Designing a minibinder against an archaeal universal stress protein

The target is an archaeal nucleotide-binding protein related to the universal stress protein UspA. Its binding site combines a beta strand available for backbone pairing with neighboring helices and loops that carry both hydrophobic and charged side chains.

Target sequence: MYDEILLPTDGSAAAEAAVDHAARLATTFGGRVNVLSVVEPVPAVEMDAAMVHERLRESADRAVERAVERLDEAGVETTTTVQDGGAHRAILDCADEVDADLVVMGTHGRTGVGRVLLGSVTERVVRRADAPVLSVRYHPEDDEATVESAGE

Starting minibinder, 89 residues: MKKFIIKIADPGAKDPKGSEDVEYTVVPAEDLIDEKYDNILHIPIQEGVNVSIEYDKKKKEFIPSIISENGKKFKSKFEDNIFYIILLD

Structure prediction before any mutation:
């Protein structure tokens, strides 16, 4: 059913939830996961734009490495891409390049039944994609321990 | 007038064959049912028209909706995990 799954990741908790779900779908359906991380352009007005861009590239490389490690543990075949550009455009272009059957993306949200509040990148991808988009919603209350205590 | 049928089923389930004027899609329940995460599947059906499907864990029910950017008119019915859609005009 899903032969080619596109998995954009930025290393966030929401993106990690998407990795978990993509791994389950790939093992269930025998698909391959195409891991993508995007390095967005650095505004020209920033000091040392080249150094900031390099740090963003290193962060993207680490996000890809984490996703691949988890997918390898599940026995899932993967490809990897790190691409410069705007996030939603890079995702759409990569989906076309790999003939993605499904795009799996992580989002944050407390959207109620029947309504969807998407992040700006996910919304733009959903509006333009030719393939189905699965948003895996990460709920901060699942990590409540990180929020609850300012130590007071 | 174009007709779309989206069935939420196990991957191996078989359904009546589609016809020339009906687009038929099978959605694996595994896309939407997750103990930890609340998933939403967005399915493009026509320019400016998407279906969103989620699962209500408390009611154990799938909940489809249609999102139309351009105010396109439609009729729909959801019954027995099958979402029937007719786009008007």
């Amino acid at each position: 059913m899903y032969d080619e799954i596109l998995l954009p990741t930025d290393g966030s908790a929401a993106a990690e939830a998407a990795v978990d779900h993509a791994a389950r779908l790939a093992t269930t359906f025998g698909g391959r996961v195409n891991v993508l991380s995007v390095v967005e352009p650095v505004p020209a007005v920033e000091m040392d734009a080249a150094m900031v861009h390099e740090r963003l590239r290193e962060s993207a490389d680490r996000a890809v490495e984490r996703a691949v490690e988890r997918l390898d543990e599940a026995g899932v075949e993967t490809t990897t891409t790190v691409q410069d550009g705007g996030a939603h455009r890079a995702i759409l272009d990569c989906a076309d390049e790999v003939d993605a059957d499904l795009v799996v993306m992580g989002t944050h949200g407390r959207t109620g039944v029947g309504r969807v509040l998407l992040g700006s990148v996910t919304e733009r991808v959903v509006r333009r994609a030719d393939a189905p988009v699965l948003s895996v919603r990460y709920h901060p209350e699942d990590d409540e321990a990180t929020v609850e205590s300012a130590g007071e | 007038m174009k007709k779309f049928i989206i069935k939420i089923a196990d991957p191996g389930a078989k359904d009546p064959k589609g016809s020339e004027d009906v687009e038929y899609t099978v959605v694996p329940a595994e896309d939407l049912i997750d103990e930890k995460y609340d998933n939403i599947l967005h399915i493009p059906i026509q320019e400016g028209v998407n279906v969103s499907i989620e699962y209500d864990k408390k009611k154990k029910e799938f909940i489809p909706s249609i999102i139309s950017e351009n105010g396109k008119k439609f009729k729909s019915k959801f019954e027995d995990n099958i979402f029937y859609i007719i786009l008007l005009d």

All structures and binding outcomes here are computational predictions, with nothing measured in an assay.

In the starting design, the binder's third strand pairs with the target: binder Asp38, Ile40 and His42 make backbone hydrogen bonds to target Arg137, Ser135 and Val133. The binder's second strand and the following loop meet target Tyr2, His21, Arg24 and Phe29. Each variant is made from the best design so far, called the parent, and its mutations carry forward only if it does better.

When P28M+L41P is introduced into the parent, predicted binding declines sharply. Binder Pro28 originally rests against target Met1, Tyr2 and Phe29, and binder Leu41 against target Leu134. The variant cannot be placed reliably on the target. Proline may distort the pairing strand, though either mutation could contribute.

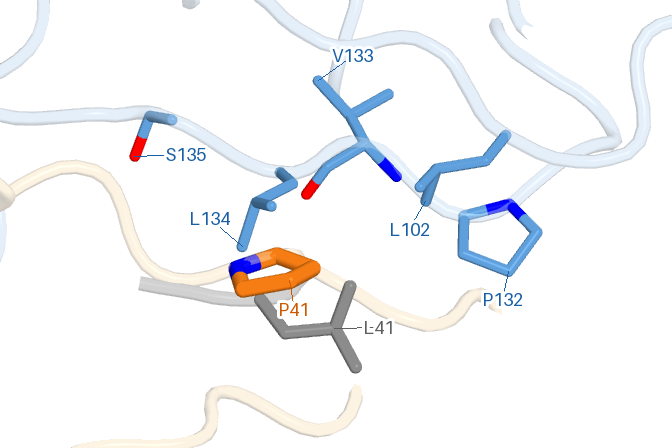
L41P laid onto the parent's pose, with the old side chain gray, the new one orange and target residues, including Val133 and Leu134, blue. The close-ups each come from a single predicted structure, whose polar contacts are dashed; the text counts only contacts that most of the models share.

The P11R+L41Q variant shows poorer predicted binding. Binder loop residue 11 trades target Phe29 for Thr28. Binder Gln41 still meets target Leu134, but a polar amide probably suits that hydrophobic neighbor less well than leucine does.

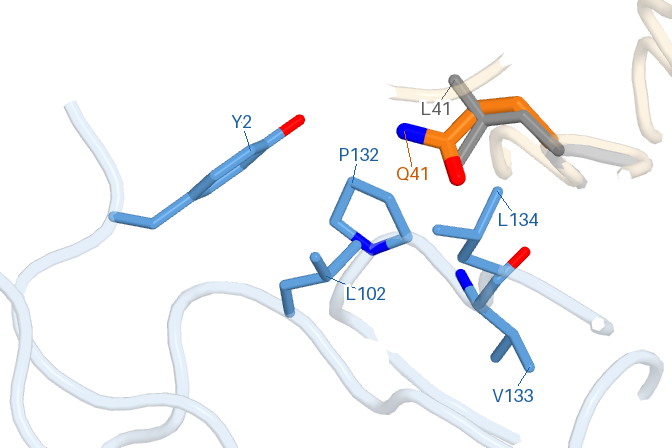
L41Q beside target Leu102, Val133 and Leu134.

When D38Q+N50D is applied, binding is expected to weaken. Binder Gln38 keeps the backbone bond to target Arg137 but loses aspartate's packing there and its hydrogen bond to target His139. Binder residue 50 only grazes target Val126 in either form, although its new charge could also matter.

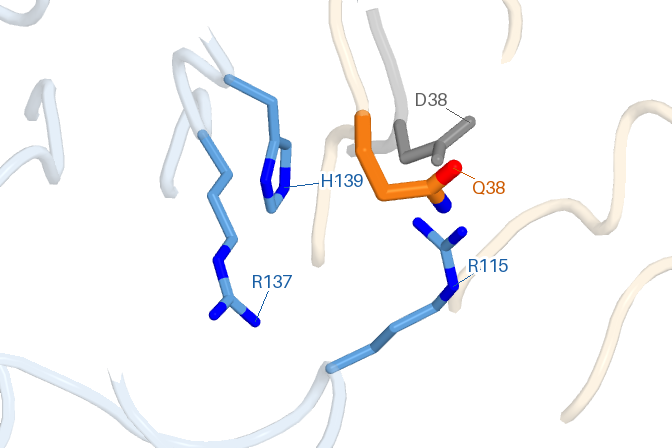
D38Q with target Arg115, Arg137 and His139.

Looking at D31Y+D38Y, the computed verdict is neutral. Binder Tyr31 gives up a hydrogen bond to target Tyr2 but extends across target Leu25, Phe29, Leu102 and Leu134. Binder Tyr38 loses touch with target His139, so a gain and a loss may cancel.

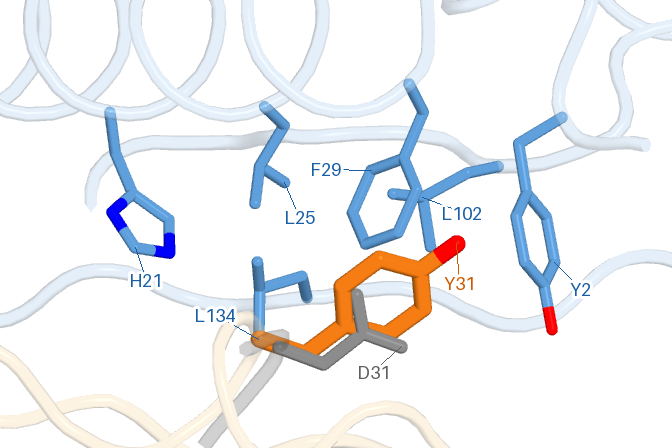
D31Y among target Tyr2, Leu25, Phe29 and Leu134.

What V26L+S65Q does to predicted binding is essentially nothing. Binder residue 26 loses a marginal contact with target Met1, and binder residue 65 stays off the interface. The hydrogen bond from binder Tyr37 to target Asp20 disappears without evident cost.

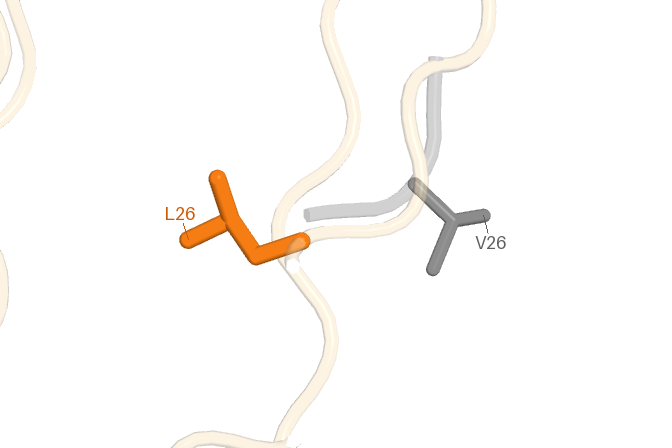
V26L with the old binder laid onto the new pose and no target residue close enough to draw.

For the E30T+I63V variant, modelled binding stays about the same. Binder Glu30 has a backbone hydrogen bond to target His21, which the threonine replacing it only brushes, suggesting that this bond is dispensable. Binder residue 63 makes no lasting contact either way.

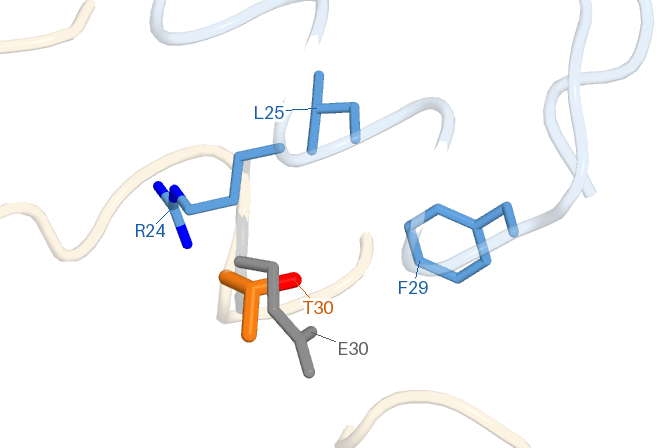
E30T near target Arg24, Leu25 and Phe29.

When E54F+D56S is introduced, predicted binding declines. Both positions lie on the binder's fourth strand and neither engages the target before or after, so their contacts do not explain the result. Removing two negative charges might act indirectly.

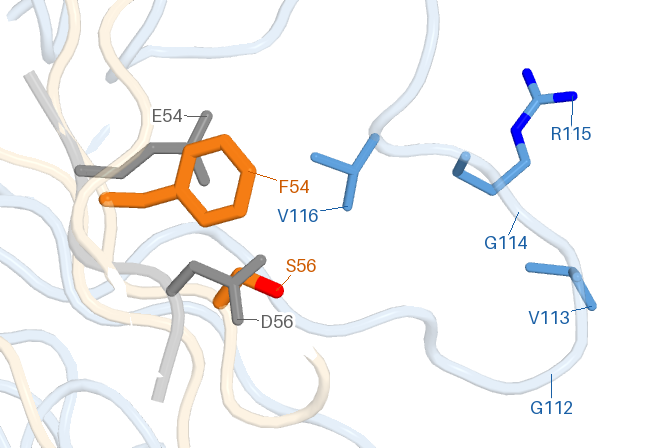
E54F+D56S with the target stretch from Gly112 to Val116.

The P11E+D34N variant shows essentially unchanged predicted binding. Binder residue 11 leaves target Phe29, and binder loop residue 34 loses its hydrogen bond to target His21 and salt bridge to target Arg24. Binder Glu30 and Asp31 now pair with that arginine, which may compensate.

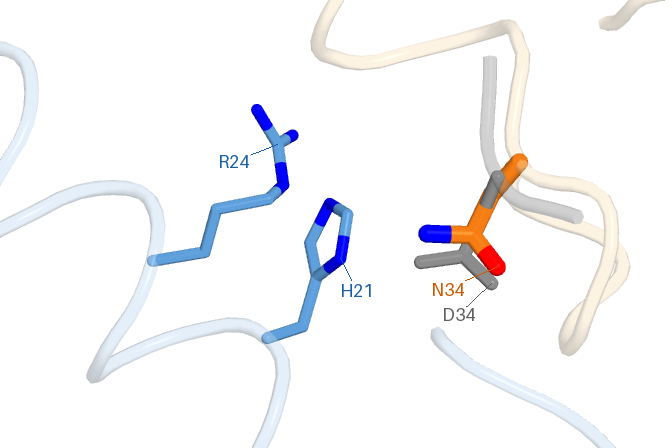
D34N beside target His21 and Arg24.

When D31Q+D38S is applied, binding is expected to hold steady. Binder Gln31 retains the hydrogen bond to target Tyr2 and, being longer, reaches target Leu25 and Leu134. Binder Ser38 keeps only the backbone bond to target Arg137. Again, extra packing may offset the loss of target His139.

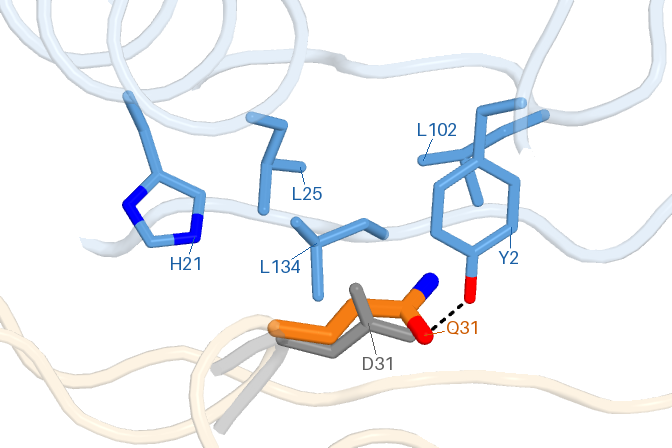
D31Q among target Tyr2, His21, Leu25 and Leu134.

Looking at D34E+D56M, the computed verdict is unfavorable. Binder Glu34 preserves aspartate's bonds to target His21 and Arg24, and binder residue 56 remains off the interface, so the contacts offer no explanation. Both variants that replace binder Asp56 fare worse, but neither isolates it.

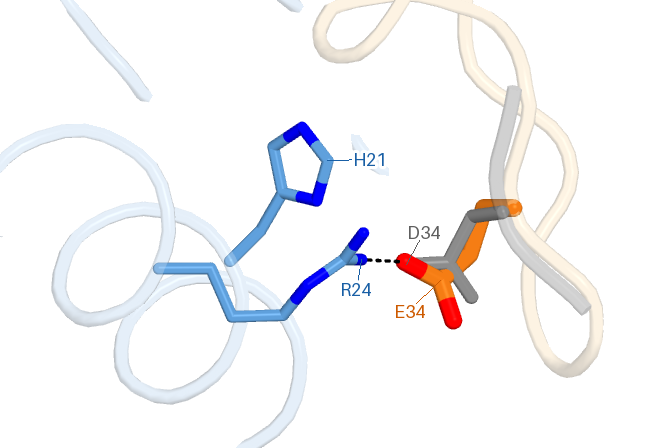
D34E beside target His21 and Arg24.

What L41P+S52D does to predicted binding is reduce it greatly, leaving no dependable bound arrangement. In the parent, binder Leu41 touches target Leu134, while binder Ser52 has no steady partner. This second collapse with L41P points toward proline, which lacks a backbone amide hydrogen and fits beta strands poorly.

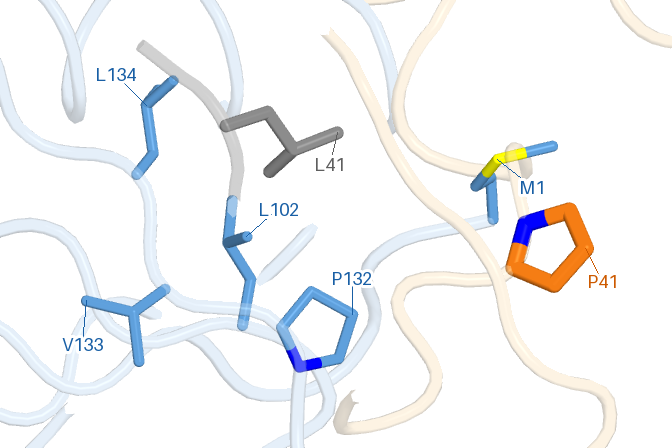
L41P laid onto the parent's pose near target Pro132, Val133 and Leu134.

For the N39L+L87E variant, modelled binding improves, and it becomes the parent. On the pairing strand, binder Asn39 hydrogen bonds to target His21 and touches target Val136, whereas leucine packs against both. A hydrophobic side chain plausibly fits better between a ring and a valine. Binder Asp31 also gains target Leu25 and takes over the salt bridge to target Arg24 from binder Asp34. Binder residue 87 has no steady contact, but a contribution from it cannot be excluded.

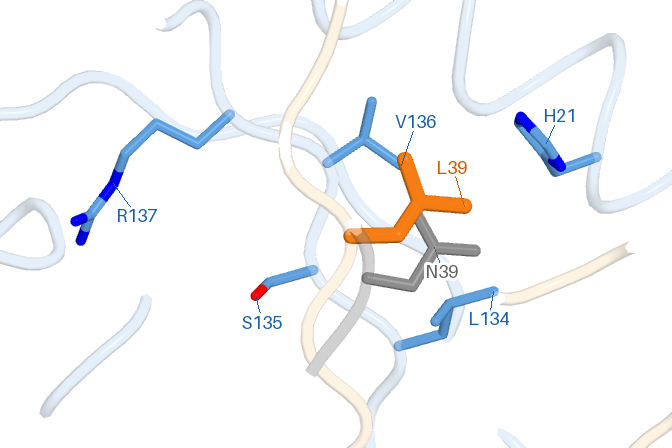
N39L with target His21, Leu134 and Val136.

When K14S+N50Q is introduced into this new parent, predicted binding holds steady. The longer binder Gln50 settles against target Val126, which asparagine only skims, to no apparent benefit. Binder loop residue 14 stays clear of the target.

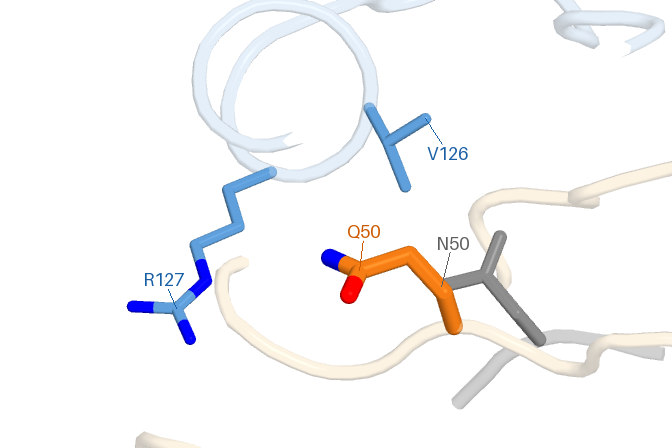
N50Q beside target Val126 and Arg127.

The K36Y+P44Q variant shows poorer predicted binding. Binder Pro44 sits against target Asp130 and Ala131, and glutamine exchanges that packing for a hydrogen bond to the backbone of target Ala129. The compact, rigid ring may suit this target loop better. Binder residue 36 has only glancing contacts in either form.

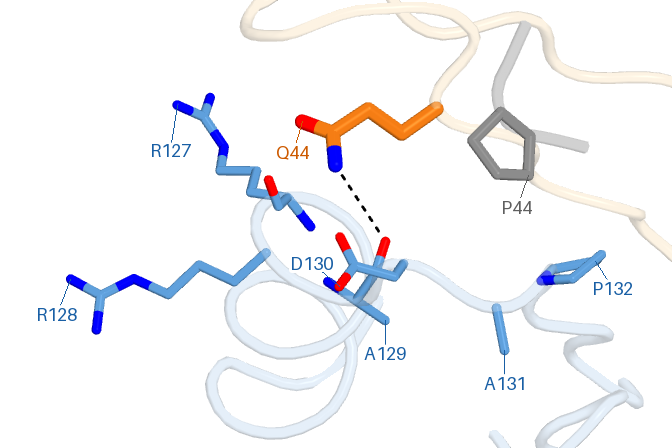
P44Q with target Ala129, Asp130 and Ala131.

When L32H+L39G is applied, binding is expected to weaken greatly. Binder Gly39 has no side chain to fill the space by target His21 and Val136, and may also loosen the strand. Binder loop residue 32 shifts its faint contact from target Leu134 to Arg24 and Thr28, and could share the blame.

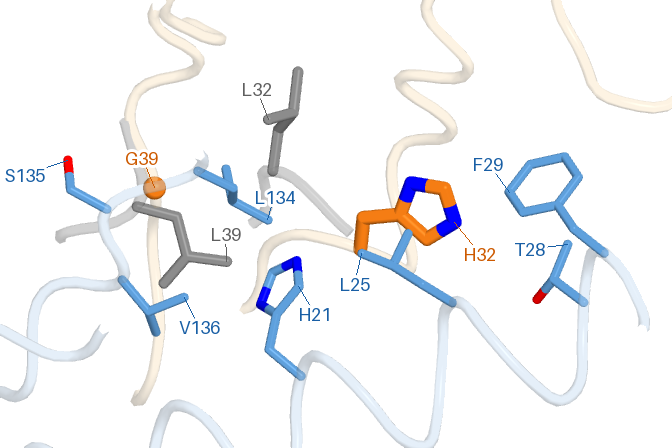
L32H+L39G with target His21, Leu25, Thr28 and Val136.

Looking at D34Q+L41V, the computed verdict is strongly unfavorable. Binder Gln34 loses aspartate's hydrogen bond and packing with target His21, while binder Val41 scarcely reaches target Leu134. Valine generally suits strands, so any cost at that position probably comes from its shorter reach.

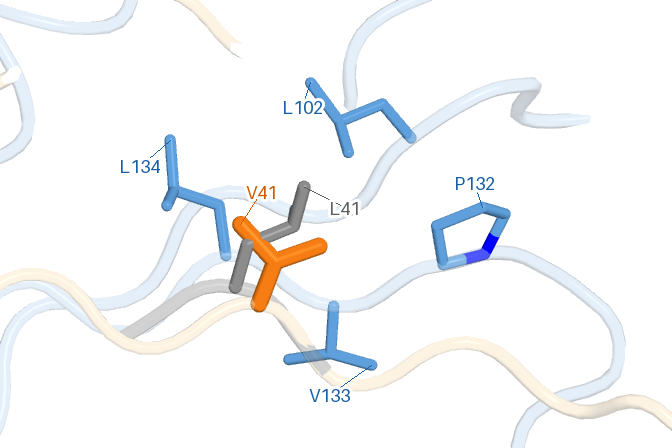
L41V near target Leu102, Val133 and Leu134.

What T25S+D34L does to predicted binding is reduce it sharply. Binder Leu34 cannot make aspartate's side-chain hydrogen bond and leaves target His21, while binder residue 25 loses only a faint touch on target Tyr2. Binder Tyr37 and Asp38 also shed contacts, suggesting that the disturbance spreads along the loop.

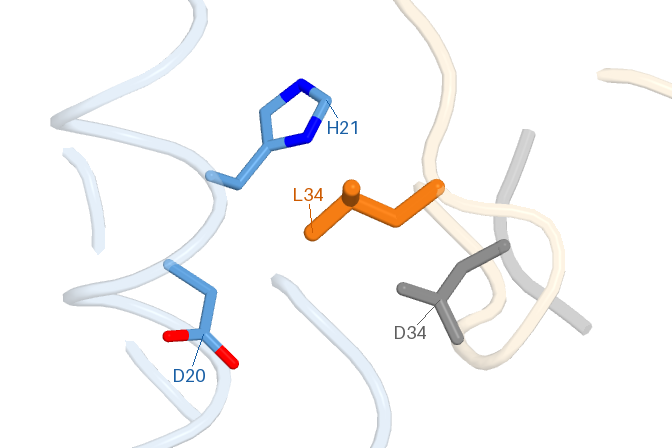
D34L near target Asp20 and His21.

For the V26I+D31I variant, modelled binding improves, and both mutations are kept. Neither isoleucine on the binder's second strand makes steady contact, and binder Asp31's interactions with target Arg24 and Leu25 are gone. Instead the binder shifts: its Met1 meets target Phe29, and its Glu30 lies against target Met1 and forms a backbone hydrogen bond to target Tyr2. The gain may come from this repositioning, and neither mutation can be credited alone.

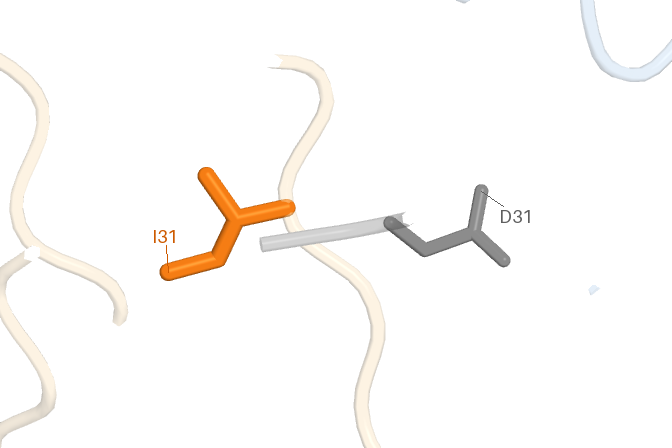
D31I with the old binder laid onto the new pose and no target residue close enough to draw.

The best design overall is V26I+D31I+N39L+L87E, predicted to bind far better than the start, with a confidently modelled interface.

Final sequence: MKKFIIKIADPGAKDPKGSEDVEYTIVPAEILIDEKYDLILHIPIQEGVNVSIEYDKKKKEFIPSIISENGKKFKSKFEDNIFYIIELD

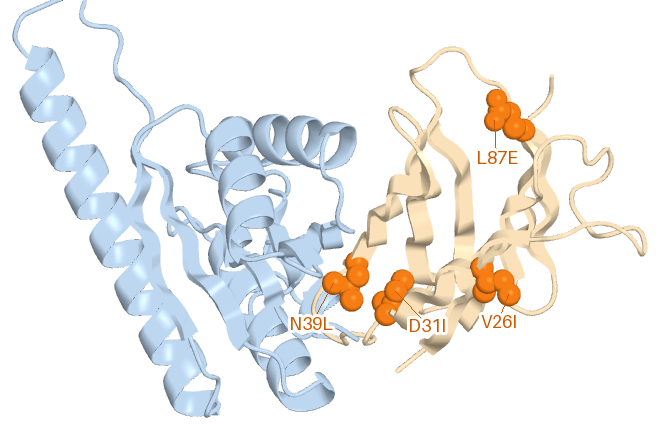
The whole final complex, with the target pale blue, the binder pale orange and side chains that differ from the start as orange spheres.

Against this target, the predictions favor an intact binder strand from residue 38 to 42, paired with target Val133 through Arg137. They favor leucine at binder position 39, against target His21 and Val136, and at position 41, against target Leu134. Around that core, the best design keeps binder Asp34 by target His21 and Arg24, binder Asp38 by target His139, and binder Pro44 on target Asp130 and Ala131. Binder Tyr37, Ile40, His42 and Glu69 also hold contacts, though no variant tests them.

The binder's second strand is more tolerant, with isoleucines at 26 and 31 favored as a pair, and added contacts alone do not ensure better predicted binding. The binder changes to avoid, all judged from paired mutations, are proline, valine or glutamine at 41, glycine at 39, glutamine at 44, leucine or glutamine at 34, and possibly glutamate at 34 or the loss of Asp56.